# Minibinder design against a Bacillales polyketide cyclase

Target, a polyketide cyclase from Bacillales: MAFAEYSVSIRKPVHEIFNFILNGENNKIWRPSVFAVKKETAGDIGFGTKFSQTMKGPFGKSISGDYEISSSETDKKISFKVISGPARPSGNYVFENDGDETQVTFSLSYKPSGLAKLMDPMINKQMQLETAMLVNVKKHLES

Starting minibinder: NEKQKQEILAQYNYYVMMRIENLFEKIKEVEKSGDDDESIIEKIREVAKEAIESKKAIDKMEKIVQKRLKELEEEEEEEEQ

This is the structural model for those sequences.
């Protein structure tokens, strides 16, 4: 099983951080590899909301990273699953209020099967890179 | 500057994702071969070889990326003085 997590403390009220992250269209602000992201489902953002997401590389190449919110506990937790591409990790954001700051932990997990187990080290690296981008939410909101 | 650092990290992240996706495509091809494909052992060996090579390529790229990020930090410190 591949697993990675990263935590930051952000000097903002938990509700502000929670709503910023819950709105997946904000991902292009803090995840530098995200080129385009769009909410595909109607209604308020919550359980079952889907986002299409494209990571763009050089020479016009791109990778799809569509995802669905699998649970949402206001100001406490957001869970999601990747629903496109071959590696489909699950993810969580956990929010803990601590005085004037909010601690946010972003985690990813993936259980490969069969020959995909050969990729565990590379998938771990990718998930470490993705979770570490959480520092950019701090930079953006505290700027 | 910070924009340059974020672009480098985004390119590196994309590179890692690309290597993973390419390897998944190879794995899907092997899994489609069916039971009567006499070359299945060789196809599995090729996937394993590519997994090893991809991990080595990612590690090498990480060293290049870390060196470049350090150079940008040093340039920022010199400009602030």
């Amino acid at each position: 099983m591949a697993f990675a997590e990263y935590s930051v403390s952000i000097r903002k009220p938990v509700h502000e951080i929670f709503n910023f992250i819950l709105n997946g269209e904000n991902n292009k602000i803090w995840r530098p590899s995200v080129f385009a992201v769009k909410k595909e489902t109607a209604g308020d953002i919550g359980f079952g909301t889907k986002f299409s997401q494209t990571m763009k590389g050089p020479f016009g190449k791109s990778i799809s990273g569509d995802y669905e919110i699998s649970s949402s506990e206001t100001d406490k937790k957001i869970s999601f699953k990747v629903i496109s591409g071959p590696a489909r990790p699950s993810g969580n954001y956990v929010f803990e209020n601590d005085g004037d700051e909010t601690q946010v932990t972003f985690s990813l997990s993936y259980k490969p099967s069969g020959l995909a187990k050969l990729m565990d080290p590379m998938i771990n690296k990718q998930m470490q890179l993705e979770t570490a981008m959480l520092v950019n939410v701090k930079k953006h909101l505290e700027s | 500057n910070e924009k340059q650092k974020q672009e480098i990290l985004a390119q590196y992240n994309y590179y890692v994702m690309m290597r993973i996706e390419n390897l998944f495509e190879k794995i899907k091809e092997v899994e489609k071969s069916g039971d009567d494909d006499e070359s299945i052992i060789e196809k599995i060996r090729e996937v394993a070889k590519e997994a090893i090579e991809s991990k080595k390529a990612i590690d090498k790229m990480e060293k290049i990326v870390q060196k470049r990020l350090k150079e940008l930090e040093e340039e920022e410190e010199e400009e602030e003085q």

All structures and binding effects described here were predicted by computation, and none was measured.

## Helix 1 and the target's loops

A10S+E21I came out behind the starting sequence in the prediction, so the start remained the working design. In the binder's first helix, A10 had rested against target loop residues P32 and S33, whereas serine only grazed P32. Isoleucine at 21 kept the glutamate's contact with target I63 but traded P86 for P58. A polar group may have suited the proline surface poorly, although either mutation could have been responsible.

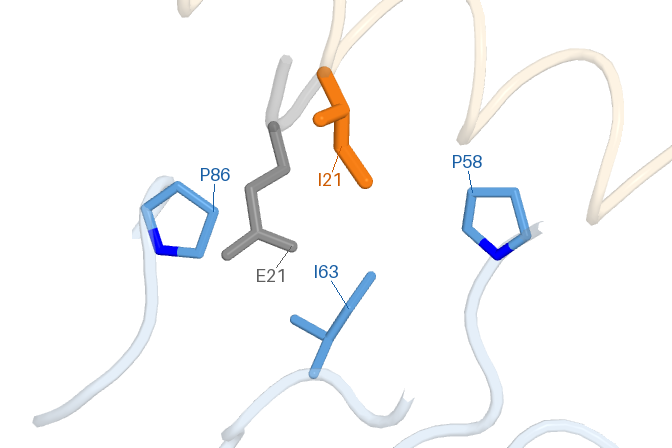
E21I beside target P58, I63 and P86, with the old side chain in gray, the new one in orange and target residues in blue, as in all close-ups. Each close-up shows one of several predicted models, with close polar atoms joined by dashes; only those that persist from model to model count as bonds in the text.

A10L+I27Y ranked far lower than the working design and was dropped. Leucine still reached target P32 and S33. Farther along helix 1, I27 had lain against target L115 and M119, and tyrosine exchanged M119 for A116. Both replacements added bulk, and binder Q6 lost its contact with P32, so crowding may have disturbed the seating of the helix.

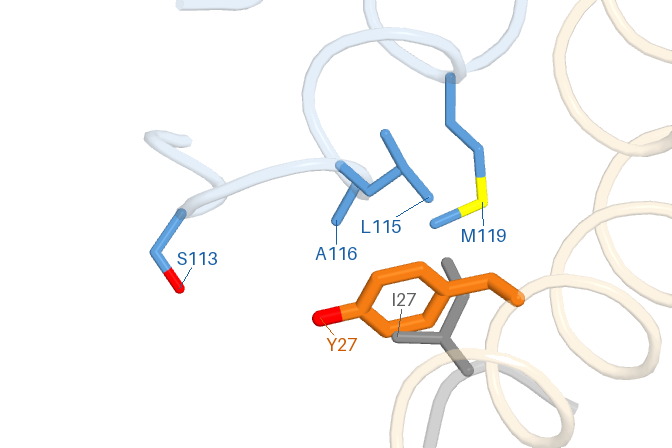
I27Y with target S113, L115, A116 and M119.

## The face against the target's helices

V16I+A51I came out ahead in the prediction and became the working design. A51, in binder helix 2, had hardly reached target L118 and M122, while isoleucine settled against L118 and M119. In helix 1, I16 kept the valine's contact with target Q126 but lost L129. Filling space beside a hydrophobic patch at position 51 was the more obvious explanation, though the two mutations were not separated.

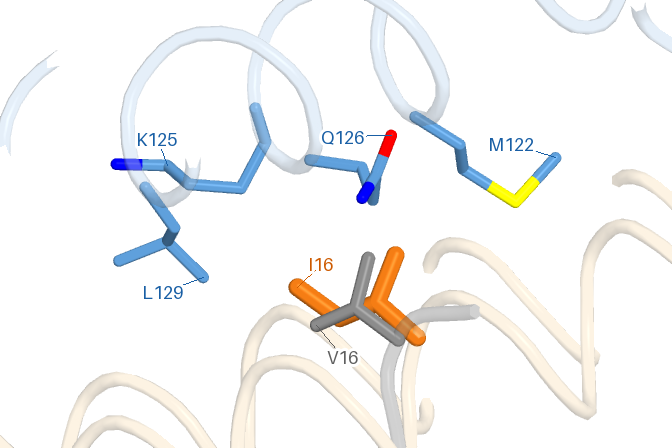
V16I with target M122, K125, Q126 and L129.

Y12Q+N13F was predicted to be severely damaging and was discarded. In the working design, binder Y12 and N13 both touched target L129, and N13 hydrogen-bonded to Q126 and E130. The variant could not be placed reliably on the target, leaving its contacts unknown. Phenylalanine cannot make the amide's hydrogen bonds, and its ring may have been too large for this polar site.

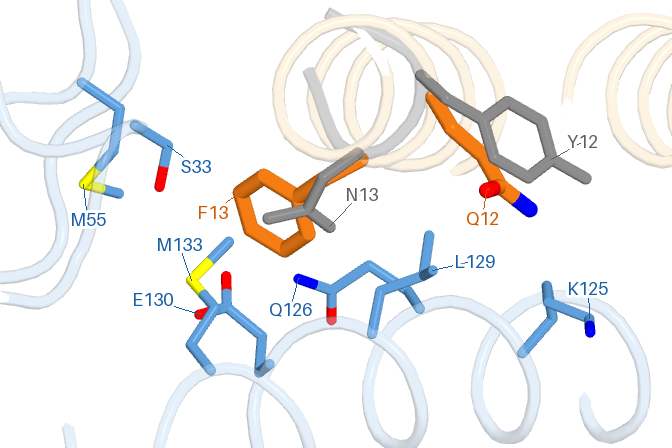
N13F and Y12Q, overlaid on the earlier design's pose, with target residues including Q126, L129 and E130.

I27L+E62D ranked about level with the working design, which was kept. Leucine met target L115 and A116 just as isoleucine had. In helix 2, the shorter aspartate preserved the salt bridge to target K125. Each mutation retained the chemistry of its position, which probably explained the lack of change.

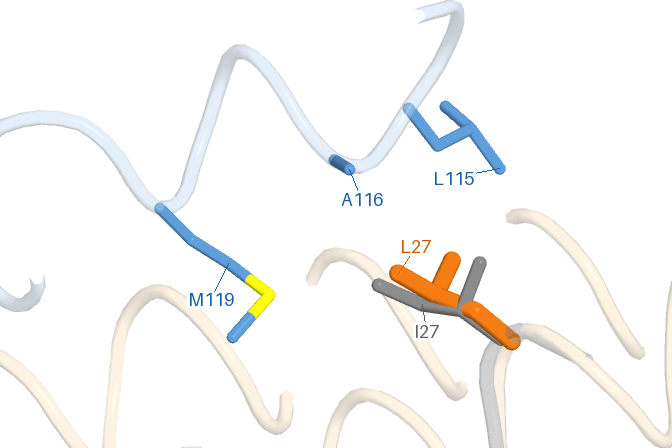
I27L with target L115, A116 and M119.

## The rim and the target's strands

Q6L+Y14F fell far behind in the prediction and was not retained. Near the binder's N-terminus, Q6 had hydrogen-bonded to target N136, but leucine found no lasting partner. Y14 had lain along target K56, G57, P58 and I63 and hydrogen-bonded to the backbone of K61. The binder now adopted a different pose, with F14 against P58, I63, P86 and A87. Both mutations removed polar groups that may have helped orient the helix.

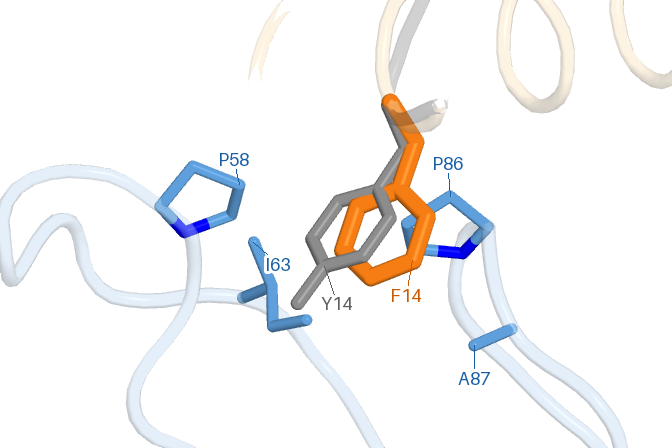
Y14F with target P58, I63, P86 and A87, the earlier binder overlaid on the variant's pose.

Y12Q+S54D was predicted to be tolerated, with no gain to carry forward. Glutamine kept the tyrosine's contact with target L129, and aspartate at 54 in helix 2 only brushed target M122, as serine had. Position 12 therefore did not seem to need a ring, which pointed to N13F as the likelier cause of the large drop with Y12Q+N13F.

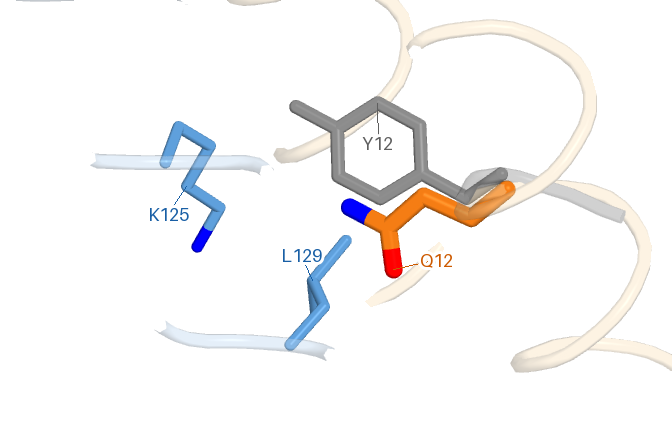
Y12Q with target K125 and L129.

Y14W+F24Y left the ranking essentially unchanged, and the working design stood. Tryptophan lost the backbone hydrogen bond but spread farther over the target, adding M55 and S62 to its neighbors. Binder F24 had occupied a largely hydrophobic site formed by target P86, A87, Y110, A116, M119 and I123. Tyrosine stayed there, hydrogen-bonding to Y110 while losing I123. Gains and losses may have canceled, and the hydrogen bond from position 14 appeared dispensable.

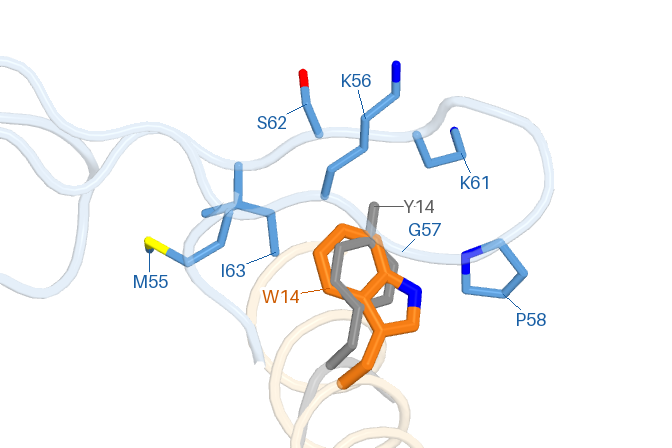
Y14W with target M55, K56, G57, P58 and K61 to I63.

N13S+E31K ranked much lower and was set aside. The modeled pose changed, and neither new residue held a consistent contact with the target. Binder E31 had only skimmed target L115, whereas N13 had supplied the hydrogen bonds to Q126 and E130. Serine was probably too short to replace them, although the charge reversal at 31 may also have contributed.

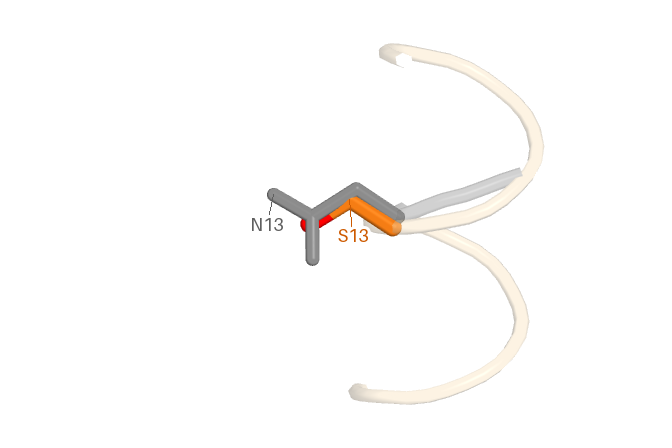
N13S, the earlier binder overlaid on the variant's pose, with no target residue near enough to be drawn.

## The hydrophobic patch around target M119

I20S+I51W was predicted to be highly damaging and went no further. Binder I20 had nestled among target M119, M122, I123 and Q126, but serine made only glancing contact with the methionines. Tryptophan at 51 failed to keep the isoleucine's hold on L118 and M119, and binder K55 came away from target P121 and M122. A small polar residue at one site and an oversized ring at the other could each have spoiled the hydrophobic fit.

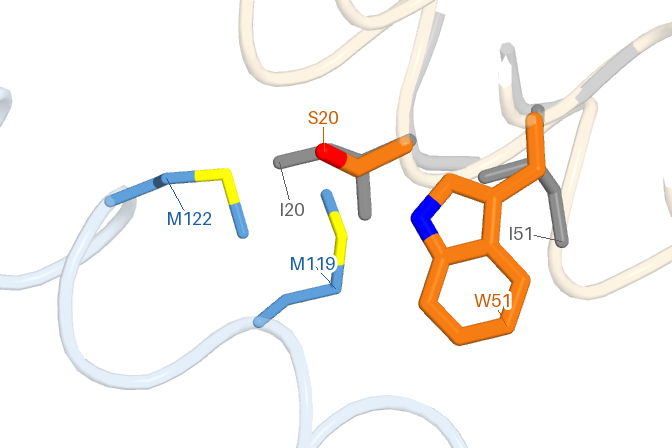
I20S and I51W with target M119 and M122, the earlier binder overlaid on the variant's pose.

L23V+I27T came out behind in the prediction, leaving the working design in place. Valine at 23 kept target M119 but no longer reached M122. Threonine at 27 lost L115 and retained only a faint contact with A116, and binder F24 also lost M119. The smaller side chains, one of them polar, seemingly covered the patch less well.

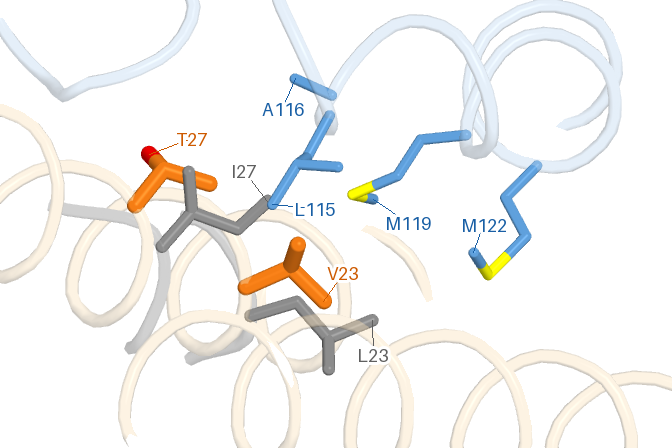
I27T and L23V with target L115, A116, M119 and M122.

I16E+I51Y ranked far below the working design and was rejected. No dependable binding pose emerged, so the new contacts could not be read. Glutamate introduced a charge where binder I16 had touched target Q126, and tyrosine introduced a ring where I51 had fitted against L118 and M119. Both aromatic substitutions at 51 had now accompanied large drops, suggesting limited room, but each came with another potentially disruptive mutation.

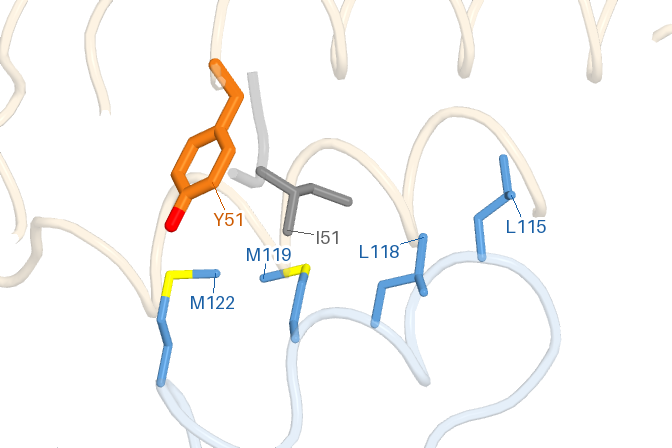
I51Y, overlaid on the earlier design's pose, with target L115, L118, M119 and M122.

## Positions flanking the hydrophobic patch

E2N+E31D made no appreciable difference in the prediction and was not adopted. At the start of helix 1, asparagine replaced the salt bridge to target K139 with a hydrogen bond. Aspartate at 31 gave up the marginal contact with target L115. That contact apparently mattered little, consistent with N13S having been the main problem in N13S+E31K.

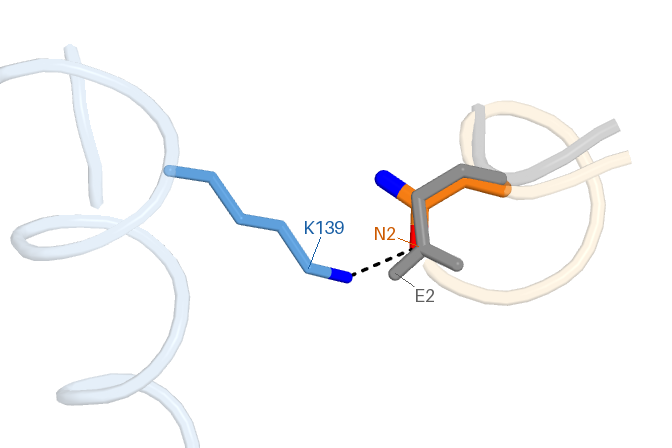
E2N with target K139.

A10V+K55Q was predicted to be advantageous and became the new working design. Valine touched target P32, as alanine had. In helix 2, K55 had leaned against target P121 and M122, while glutamine lost P121, stayed against M122 and added a hydrogen bond to its backbone. Binder V47 also gained contact with target L115, and M17 lost target M55. The new hydrogen bond may have secured helix 2, but a closer fit of valine against the proline could also have helped.

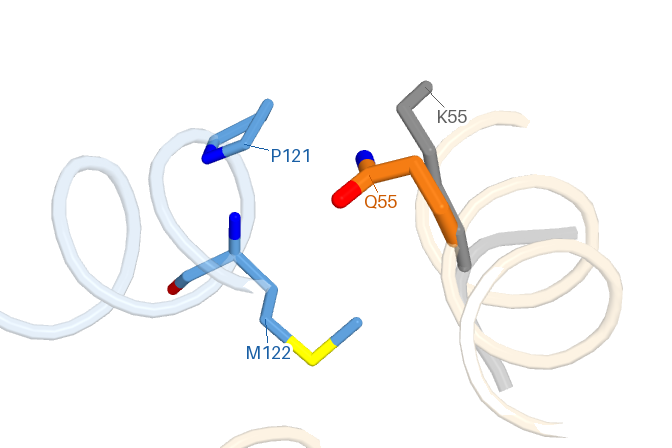
K55Q with target P121 and M122.

Y14M+M17L ranked alongside the working design and did not replace it. Methionine at 14 left target K56, G57 and P58 for S33, while leucine at 17 preserved the contacts with I63 and Q126. Elsewhere, binder E2 lost its salt bridge, but V10, I16 and M18 gained target S33, M122 and F59, respectively, possibly in compensation. Since position 14 accepted a residue with neither ring nor hydroxyl, Q6L looked the more suspect half of Q6L+Y14F.

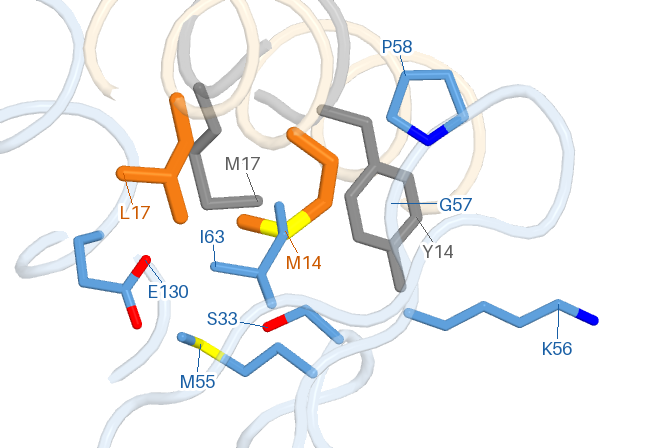
Y14M and M17L with target residues including S33, K56, G57, P58 and I63.

M17L+A48I was predicted to be neutral, so the working design was unchanged. Leucine again met target I63 and Q126. In helix 2, isoleucine at 48 reached target L115 and L118, where alanine had scarcely touched L118. The contacts did not explain why this added hydrophobic coverage brought no gain.

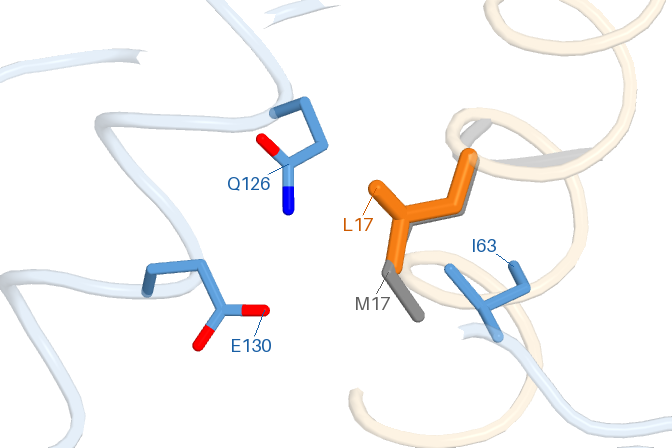
M17L with target I63, Q126 and E130.

## The resulting complex

The best design carried A10V+V16I+A51I+K55Q. It ranked far higher than the start, and its interface was predicted with confidence.

Final sequence: NEKQKQEILVQYNYYIMMRIENLFEKIKEVEKSGDDDESIIEKIREVAKEIIESQKAIDKMEKIVQKRLKELEEEEEEEEQ

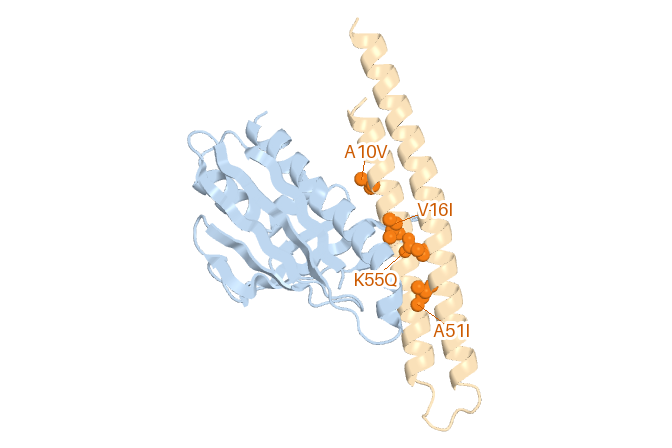
The whole final complex, with the target in pale blue, the binder in pale orange and side chains that differ from the start as orange spheres.

## What the target wants from a binder

The predictions favored hydrophobic coverage of the target's helical surface from L115 to I123. Binder I20, L23, F24 and I27 provided it from helix 1, joined by I44, V47, I51 and I58 from helix 2. Medium-sized aliphatic residues suited positions 20, 23, 27 and 51, while an aromatic ring, phenylalanine or tyrosine, fitted at 24. Variants that shrank 20, 23 or 27, or put rings at 27 or 51, ranked lower.

Around this patch, the predictions favored amides: N13 for target Q126 and E130, Q55 for the backbone of M122 and, less certainly, Q6 near P32 and N136. Valine at 10 and isoleucine at 16 belonged to the higher-ranked designs, and either acidic residue at 62 paired with target K125. Positions 2, 12, 14, 17, 48 and 54 showed some latitude.

The changes to avoid most, on this modeled evidence, were replacing N13 and putting small polar residues or oversized rings against the hydrophobic patch. Serine or leucine at 10, leucine at 6 and glutamate at 16 also appeared only in lower-ranked variants. Because every variant paired its mutations, these preferences for individual positions remained inferences.